# Shaping a nanobody against YrfG

The target is the bacterial GMP/IMP nucleotidase YrfG.

Target sequence: MVQYLSSERQKTMHKEIPLKEIKYVLLDLDGTLLDLYFDDYFWAHLVPEKYAEKHDISFGAAKDYLYSTYKSHEKTLNWCDIDFWSRELNLDIPALKEQIRHLIEVHPHVIEFLELMREQKKKIYLLTNAHGKTVKIKLRKTKIGKYFDDVLCSFDVGHPKEFVEFWEKAQKKLGFNKENSVFIDDTEDVLKSARDFGIKYLIFKSSANSKAEPKKADGFITIHDFRELM

Starting nanobody, numbered sequentially along the chain: EVQLVESGGGLVQPGGSLRLSCAASGYFLDFYDKGWYRQAPGKGREFVAAITVGGSTEYADSVKGRFTISRDNSKNTVYLQMNSLRAEDTAVYYCAAKRVPPSGSRYWGQGTQVTVSS

A model of the two together, with the target as the first chain:
């Protein structure tokens, strides 16, 4: 009911984005559709806790080691590889994610937005750096998988979203075109990569982690809540 | 809740000094590298200095030798000591926290004004 009361903007997704020109809605998962607190808690608390227990070291020592190890894999496919992390840390990473599945939550008004895009017959694609095993857990918990026409993970593409090569291969596989696509992500570097590739409409989702202040990304259309696109 | 609160800005004469503070609070601070950026009127934000969780530091060329980033982990506070200030250092200074992978997310404080004028 309330979503139908935004009459002054009912023909546009955003004041600068005409809804009728959009055929393809390209969406990030973590931080954009789902609360990033799950991922932050997992890698910054749960994994260090279990690593400390398994290796009989202090929580502080585990955090120091993991910080170093995480940082050494920044912007590589190893970070996206859940099997790599299971081997590297000698922990069952998928099982640990299941232990905290209750922290997997959809951001406010995301489901309503997905329903609106489906009603408008837009193609909806999920583009994520998350590993397919993690995506499976999250979509089963949240039940939002039914809204996507396809899901593309960086590991399977062979490049993280921060690189133009990802976008070239994603376009070839999915068939979207640059002029009638909108891409929404909570990561500035990813949006810059999409802009360099030439995606016409780019939206920064600033409120990624429910436990943190909104982020900023100068030079992009910014939303805090998906109701701003309805 | 991850929050960054800057303080210590103000008006200072050329050649003077200021010390900025950034108090961090919230979850998982041990996985955030911290730094300072600044934004002059009509310009984009530019990098000033950073300090990793492990203590390594990095500086923009324009501030090397004049600015020093440091921290006090017991207070979850990062400092920027700014010496030999120049008119071109006039800007709003922002504390930033960058999550070590899996994301490149960067969080910002509200900013503190530094004005260098005679």
């Amino acid at each position: 009911m309330v979503q139908y009361l935004s009459s002054e903007r009912q023909k546009t997704m955003h004041k600068e984005i005409p809804l009728k020109e959009i055929k393809y809605v390209l969406l990030d998962l973590d931080g954009t559709l789902l609360d990033l607190y799950f991922d932050d808690y997992f890698w910054a608390h749960l994994v260090p806790e279990k690593y400390a227990e398994k290796h009989d070291i202090s929580f502080g020592a585990a955090k120091d080691y993991l910080y170093s190890t995480y940082k050494s894999h920044e912007k590589t496919l190893n970070w996206c590889d859940i099997d790599f992390w299971s081997r590297e840390l000698n922990l069952d990473i998928p099982a640990l994610k299941e232990q905290i599945r209750h922290l997997i939550e959809v951001h406010p008004h995301v489901i309503e937005f997905l329903e609106l895009m489906r009603e408008q017959k837009k193609k909806i694609y999920l583009l994520t750096n998350a590993h397919g095993k993690t995506v499976k857990i999250k979509l089963r918990k949240t039940k939002i998988g039914k809204y996507f026409d396809d899901v593309l993970c960086s590991f399977d593409v062979g490049h993280p979203k921060e690189f133009v090569e990802f976008w070239e291969k994603a376009q070839k596989k999915l068939g979207f075109n640059k002029e009638n696509s909108v891409f929404i992500d909570d990561t500035e570097d990813v949006l810059k990569s999409a802009r360099d590739f030439g995606i016409k409409y780019l939206i920064f989702k600033s409120s990624a982690n429910s436990k943190a202040e909104p982020k900023k990304a100068d030079g992009f259309i910014t939303i805090h809540d998906f109701r701003e696109l309805m | 809740e991850v929050q960054l609160v800057e303080s210590g800005g103000g008006l200072v004469q050329p050649g003077g000094s200021l010390r900025l503070s950034c108090a961090a609070s919230g979850y998982f601070l041990d996985f955030y590298d911290k730094g300072w950026y600044r934004q002059a009127p009509g310009k984009g934000r530019e990098f000033v200095a950073a300090i990793t969780v492990g203590g390594s530091t990095e500086y923009a060329d324009s501030v090397k030798g004049r600015f020093t980033i440091s921290r006090d982990n017991s207070k979850n506070t990062v400092y920027l000591q700014m010496n030999s200030l120049r008119a071109e250092d006039t800007a709003v200074y922002y504390c930033a926290a960058k999550r070590v992978p899996p994301s490149g997310s960067r969080y910002w404080g509200q900013g503190t004004q530094v004005t260098v004028s005679s």

All structures and outcomes here are computed rather than measured, with each effect judged by comparing predicted interfaces.

## The CDR1 and CDR3 surfaces

Problem: What does Phe31Leu do in the nanobody's CDR1?

Solution: It is predicted to weaken binding. Phe31 nestles among the target's Ala44, Pro48, Lys63, Leu66, Tyr67 and Tyr70, whereas the mutant cannot be placed reliably. Leucine probably fills this broad, largely nonpolar patch less well than a ring.

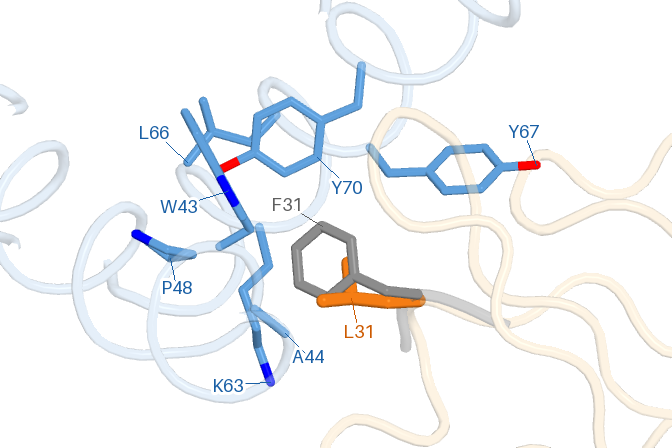
Phe31Leu overlaid on the earlier pose, with the old side chain gray, the new one orange, and target residues including Pro48, Leu66 and Tyr70 blue. These views use one predicted model apiece and draw its polar contacts as dashes; the text counts only contacts that most of the models share.

Problem: How does Arg106Glu fare in CDR3?

Solution: Predicted binding strengthens greatly, and this mutant becomes the baseline, the design that further swaps build on. Arg106 only grazes the target's Glu188 and Lys215, while Glu106 rests against Lys215, which plausibly prefers a negative neighbour. Nearby, nanobody residues 101 to 103 gain contacts with target Tyr70, Trp85 and Asp39.

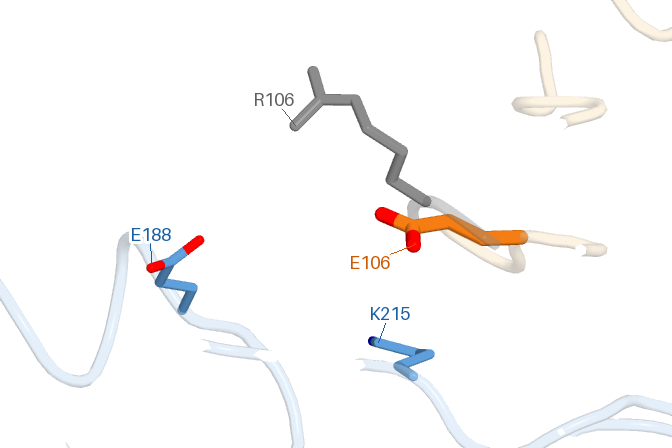
Arg106Glu beside the target's Glu188 and Lys215.

Problem: What happens with Tyr32Arg/Val53Tyr/Ser105Val, one swap in each CDR?

Solution: The trio is predicted to weaken binding sharply. In the baseline, Tyr32 hydrogen-bonds to target Asp40, Ser105 bonds to target Asp40 and Asn209, and Val53 leans on target Tyr67. The mutant has no dependable pose. Losing the hydroxyls around Asp40 may matter, but no single swap can be blamed.

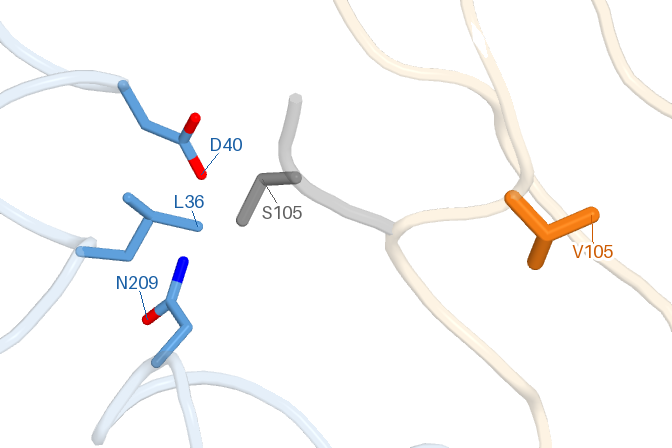
Ser105Val overlaid on the earlier pose, near target Leu36, Asp40 and Asn209.

Problem: What does Pro101Thr do in CDR3?

Solution: It is predicted to strengthen binding substantially, and joins the baseline. Both residues touch the target's Trp43 and Tyr70, so their contacts do not explain the gain. Freeing the backbone from proline's ring may let the loop settle differently.

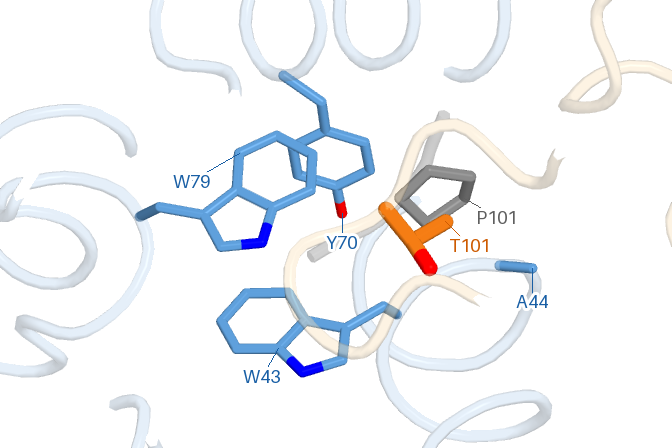
Pro101Thr with target Trp43, Ala44, Tyr70 and Trp79.

## CDR2 and CDR1 along the target's helices

Problem: How does Val53Leu affect CDR2's fit?

Solution: Binding is expected to weaken. Either residue lies against target Tyr67 and bonds to it through the backbone, but the nanobody's Tyr107 and Gly109 lose contact with target Lys215 and Lys216. The longer side chain may nudge the whole binder.

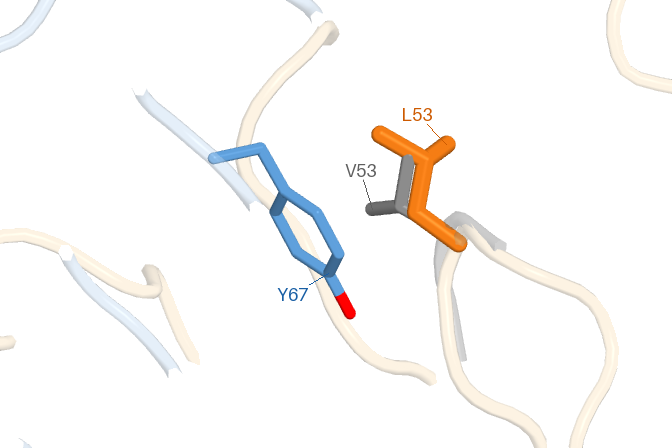
Val53Leu against the target's Tyr67.

Problem: What about Gly54Arg next door?

Solution: Predicted binding is essentially unchanged, so the baseline keeps glycine. Gly54 scarcely reaches target Tyr67, while arginine lies along it and hydrogen-bonds to target Ser68. Ordering such a flexible side chain may cost what those contacts earn.

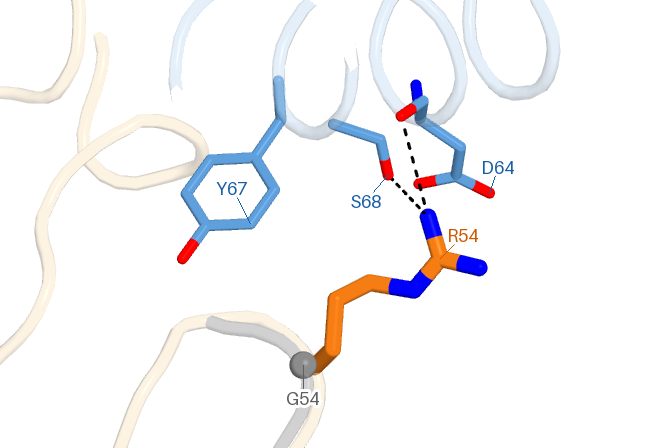
Gly54Arg near target Asp64, Tyr67 and Ser68.

Problem: What comes of Phe28Leu/Asp33Pro/Val100Pro, spanning CDR1 and CDR3?

Solution: Modelled binding becomes far weaker. In the baseline, Phe28 covers the target's Tyr37, Asp40, Tyr41, Ala44 and His45. Asp33 hydrogen-bonds to target Tyr67 and forms a salt bridge with Lys71, while Val100 touches both of those and target Tyr70. The mutant's placement is uncertain. The lost ring, lost charge and stiffened backbone could each contribute.

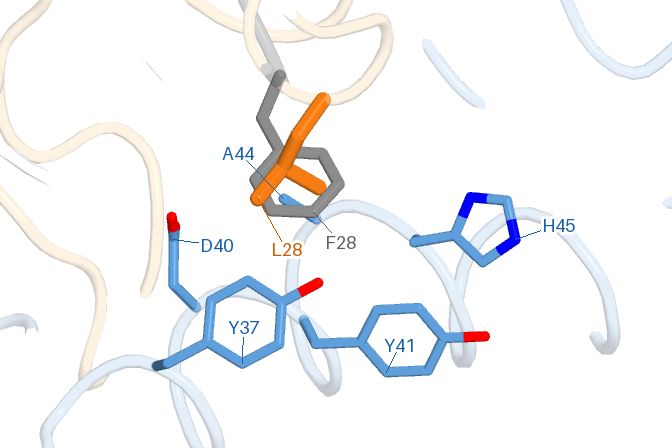
Phe28Leu among target Tyr37, Asp40, Tyr41, Ala44 and His45.

## CDR3 around the aromatic patch

Problem: What does Thr101Leu do?

Solution: This swap is predicted to weaken binding. Leucine keeps threonine's contacts with target Trp43 and Tyr70 and adds Asp40 and Ala44. More contact need not help: a bulky nonpolar group may crowd the site or screen the target's Asp40 from water.

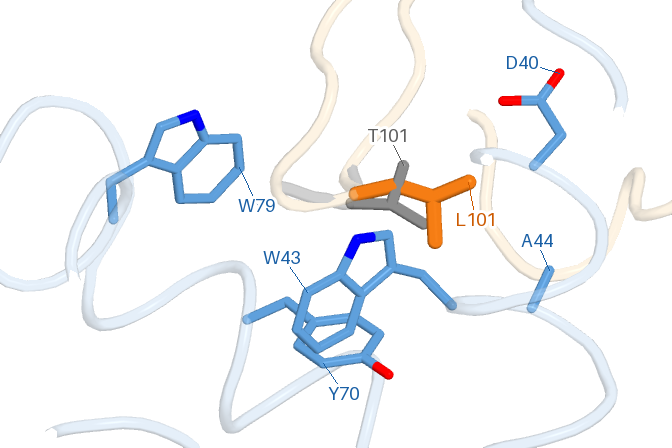
Thr101Leu with target Asp40, Trp43, Ala44 and Tyr70.

Problem: How does Lys98Arg compare with the baseline?

Solution: Predicted binding holds steady, and lysine stays. Lys98 forms a salt bridge with target Glu74 but sits near the positive target Lys75. Arginine only brushes Glu74, so losing both an attraction and a repulsion may even out.

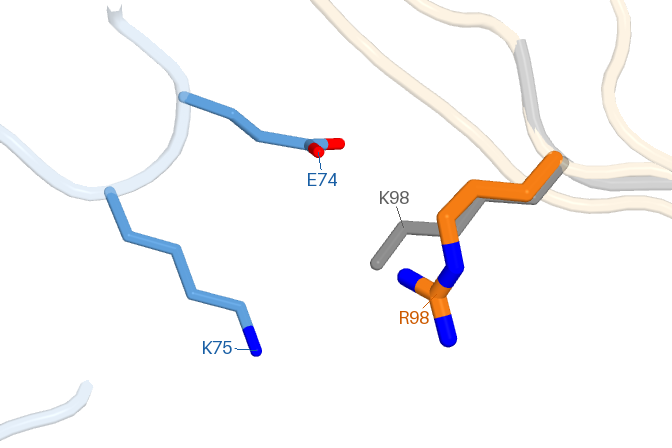
Lys98Arg beside target Glu74 and Lys75.

Problem: What is the effect of Pro102Gln?

Solution: A large loss of binding is predicted. Pro102 sits against the target's Trp43, Tyr70 and Trp85, with a backbone hydrogen bond to Trp79. The mutant finds no convincing pose, perhaps because a long polar side chain suits these aromatic rings poorly.

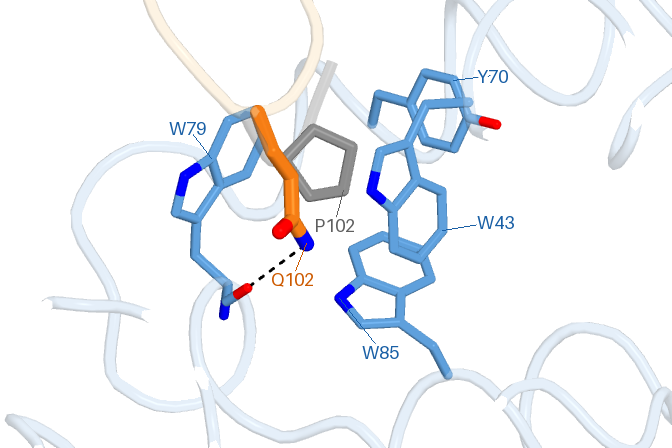
Pro102Gln amid target Trp43, Tyr70, Trp79 and Trp85.

Problem: And Pro102Gly?

Solution: This too is predicted to weaken binding severely, again leaving the pose uncertain. Glycine cannot crowd the target's aromatics, so excess bulk cannot explain both mutants. Proline likely supplies a compact nonpolar surface and a fixed loop shape.

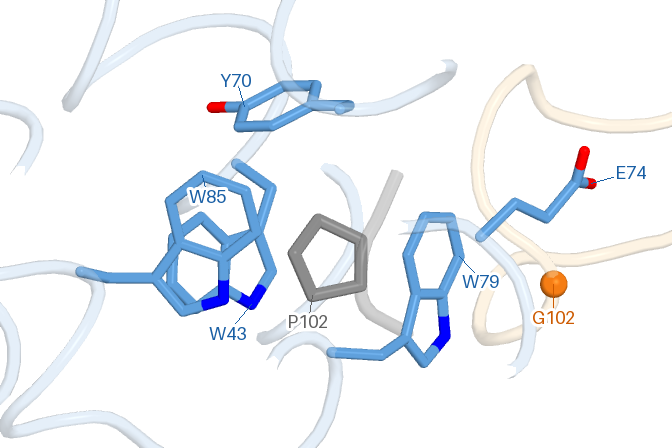
Pro102Gly overlaid on the earlier pose, with target Trp43, Tyr70, Trp79 and Trp85.

Problem: Where does Ser105Leu lead?

Solution: Computed binding weakens greatly. In this baseline Ser105 hydrogen-bonds to target Lys215, whereas leucine meets target Leu36 instead. The nanobody's Tyr107 and Gly109 also lose their hold on target Lys215 and Lys216. This position appears to want a small polar group.

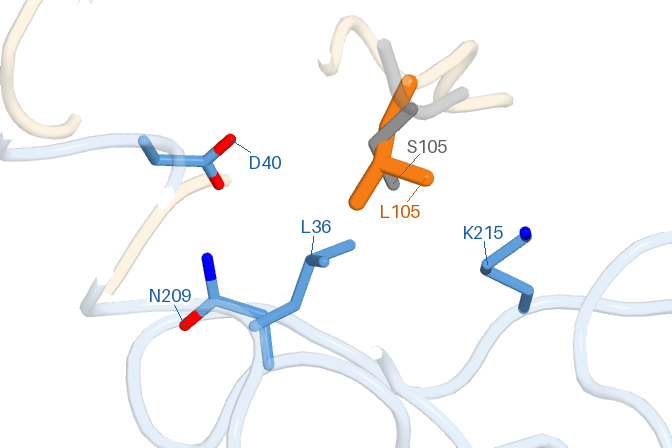
Ser105Leu near target Leu36, Asp40, Asn209 and Lys215.

Problem: What does Ser103Thr change?

Solution: Predicted binding stays about level, and the swap is not kept. Both residues touch target Asp39, so the extra methyl seems tolerated without adding anything.

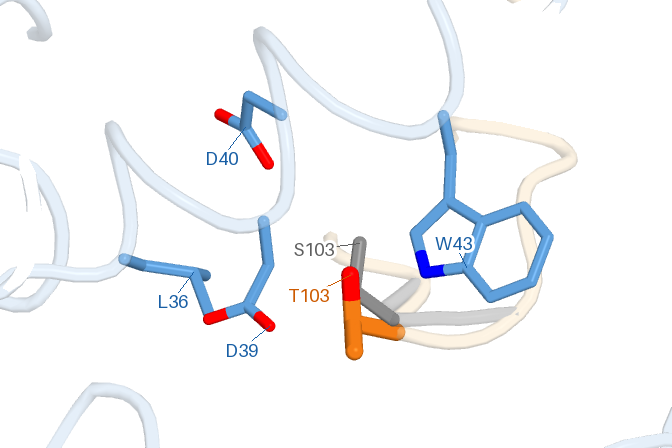
Ser103Thr with target Leu36, Asp39, Asp40 and Trp43.

## The loops facing target Asp40 and Asp64

Problem: How does Gly54Phe fare in CDR2?

Solution: It makes little difference to predicted binding, so glycine remains. The ring reaches target Asp64 and Tyr67, where glycine only skimmed Tyr67. As with arginine, added contact here is not enough alone.

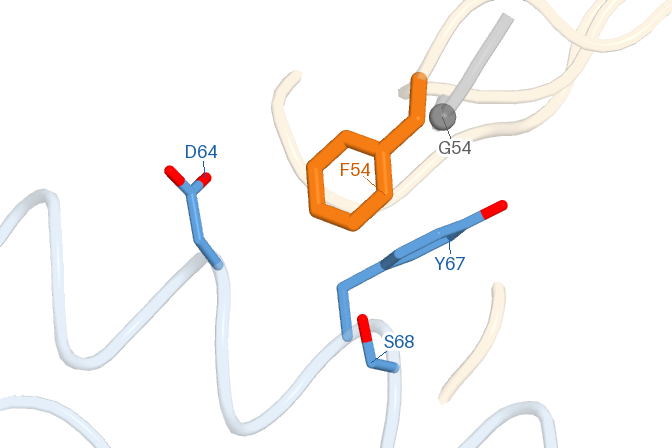
Gly54Phe beside target Asp64, Tyr67 and Ser68.

Problem: What happens with Tyr32Phe/Gly54Arg/Arg99Leu?

Solution: The combination is predicted to strengthen binding, and all three swaps enter the baseline. Tyr32 had only marginal contact with target Asp40 by this stage, and Phe32 has no steady partner. Unlike glycine, Arg54 forms a salt bridge with target Asp64, hydrogen-bonds to its backbone and to Ser68, and lies along Tyr67. Leu99 gives up arginine's salt bridge to target Asp40 but still touches it, and also reaches Ala44.

Gly54Arg alone was neutral, so the gain probably needs at least one of the other swaps, though neither is tested separately.

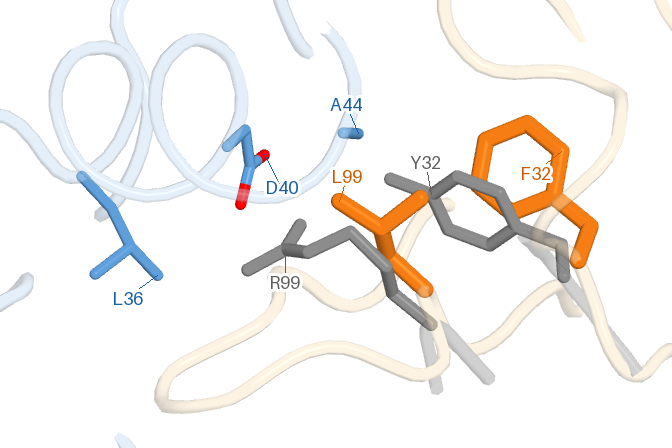
Arg99Leu and Tyr32Phe near target Leu36, Asp40 and Ala44.

Problem: What follows from Phe28Ser/Asp33Gly/Arg54Val?

Solution: Binding is predicted to weaken steeply. Of Phe28's target partners, Ser28 keeps only Ala44. Gly33 loses the bonds to target Tyr67 and Lys71, and Val54 retains only target Tyr67. The nanobody's Tyr27 picks up part of the patch Phe28 vacates, apparently without making up the loss. The swaps' individual shares are unknown.

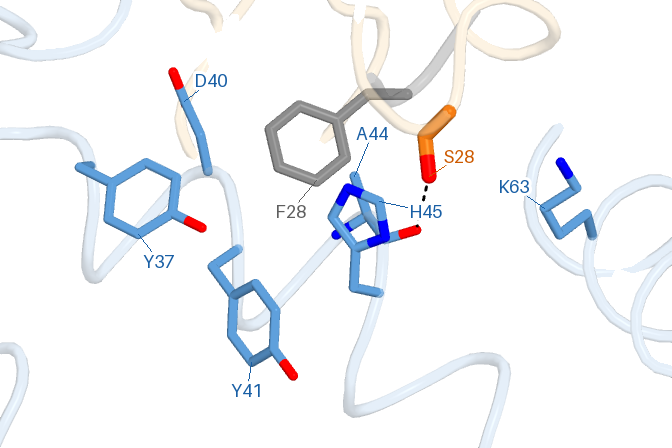
Phe28Ser with target residues including Tyr37, Asp40, Tyr41 and Ala44.

## The whole interface

The best design carries Tyr32Phe/Gly54Arg/Arg99Leu/Pro101Thr/Arg106Glu. Its interface is modelled with confidence, and it is predicted to bind far more strongly than the starting nanobody.

Final sequence: EVQLVESGGGLVQPGGSLRLSCAASGYFLDFFDKGWYRQAPGKGREFVAAITVRGSTEYADSVKGRFTISRDNSKNTVYLQMNSLRAEDTAVYYCAAKLVTPSGSEYWGQGTQVTVSS

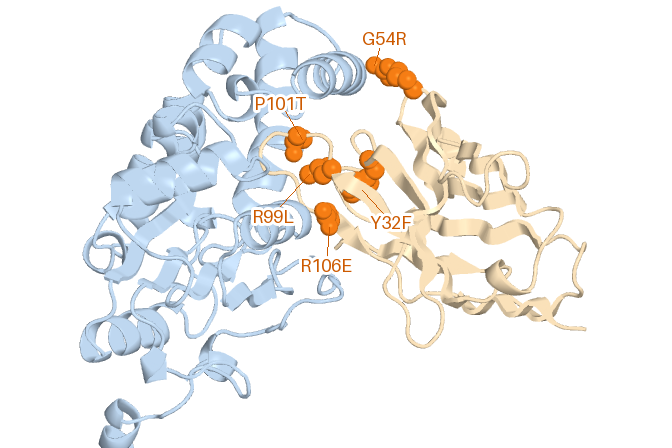
The final complex, with the target pale blue, the nanobody pale orange and the changed side chains as orange spheres.

The predictions favor a compact CDR3 against the target's aromatic Trp43, Tyr70, Trp79 and Trp85. In the nanobody, that means proline at 102 and threonine, rather than proline or leucine, at 101. Further along, they favor a small polar serine at 105 and glutamate over arginine at 106, facing target Lys215.

In CDR1, they favor the ring of Phe31 on the target's helices. The nanobody's aromatic Phe28, acidic Asp33 and nonpolar Val100 also look worth keeping, although they were changed only in groups. Valine beats leucine at 53, while Phe32, Arg54 and Leu99 are supported only as a set.

Nanobody positions 54, 98 and 103 tolerate the single swaps tried. The changes to avoid, on these predictions, are shrinking Phe31, replacing Pro102 and putting leucine at 53, 101 or 105, even where it brings new contacts.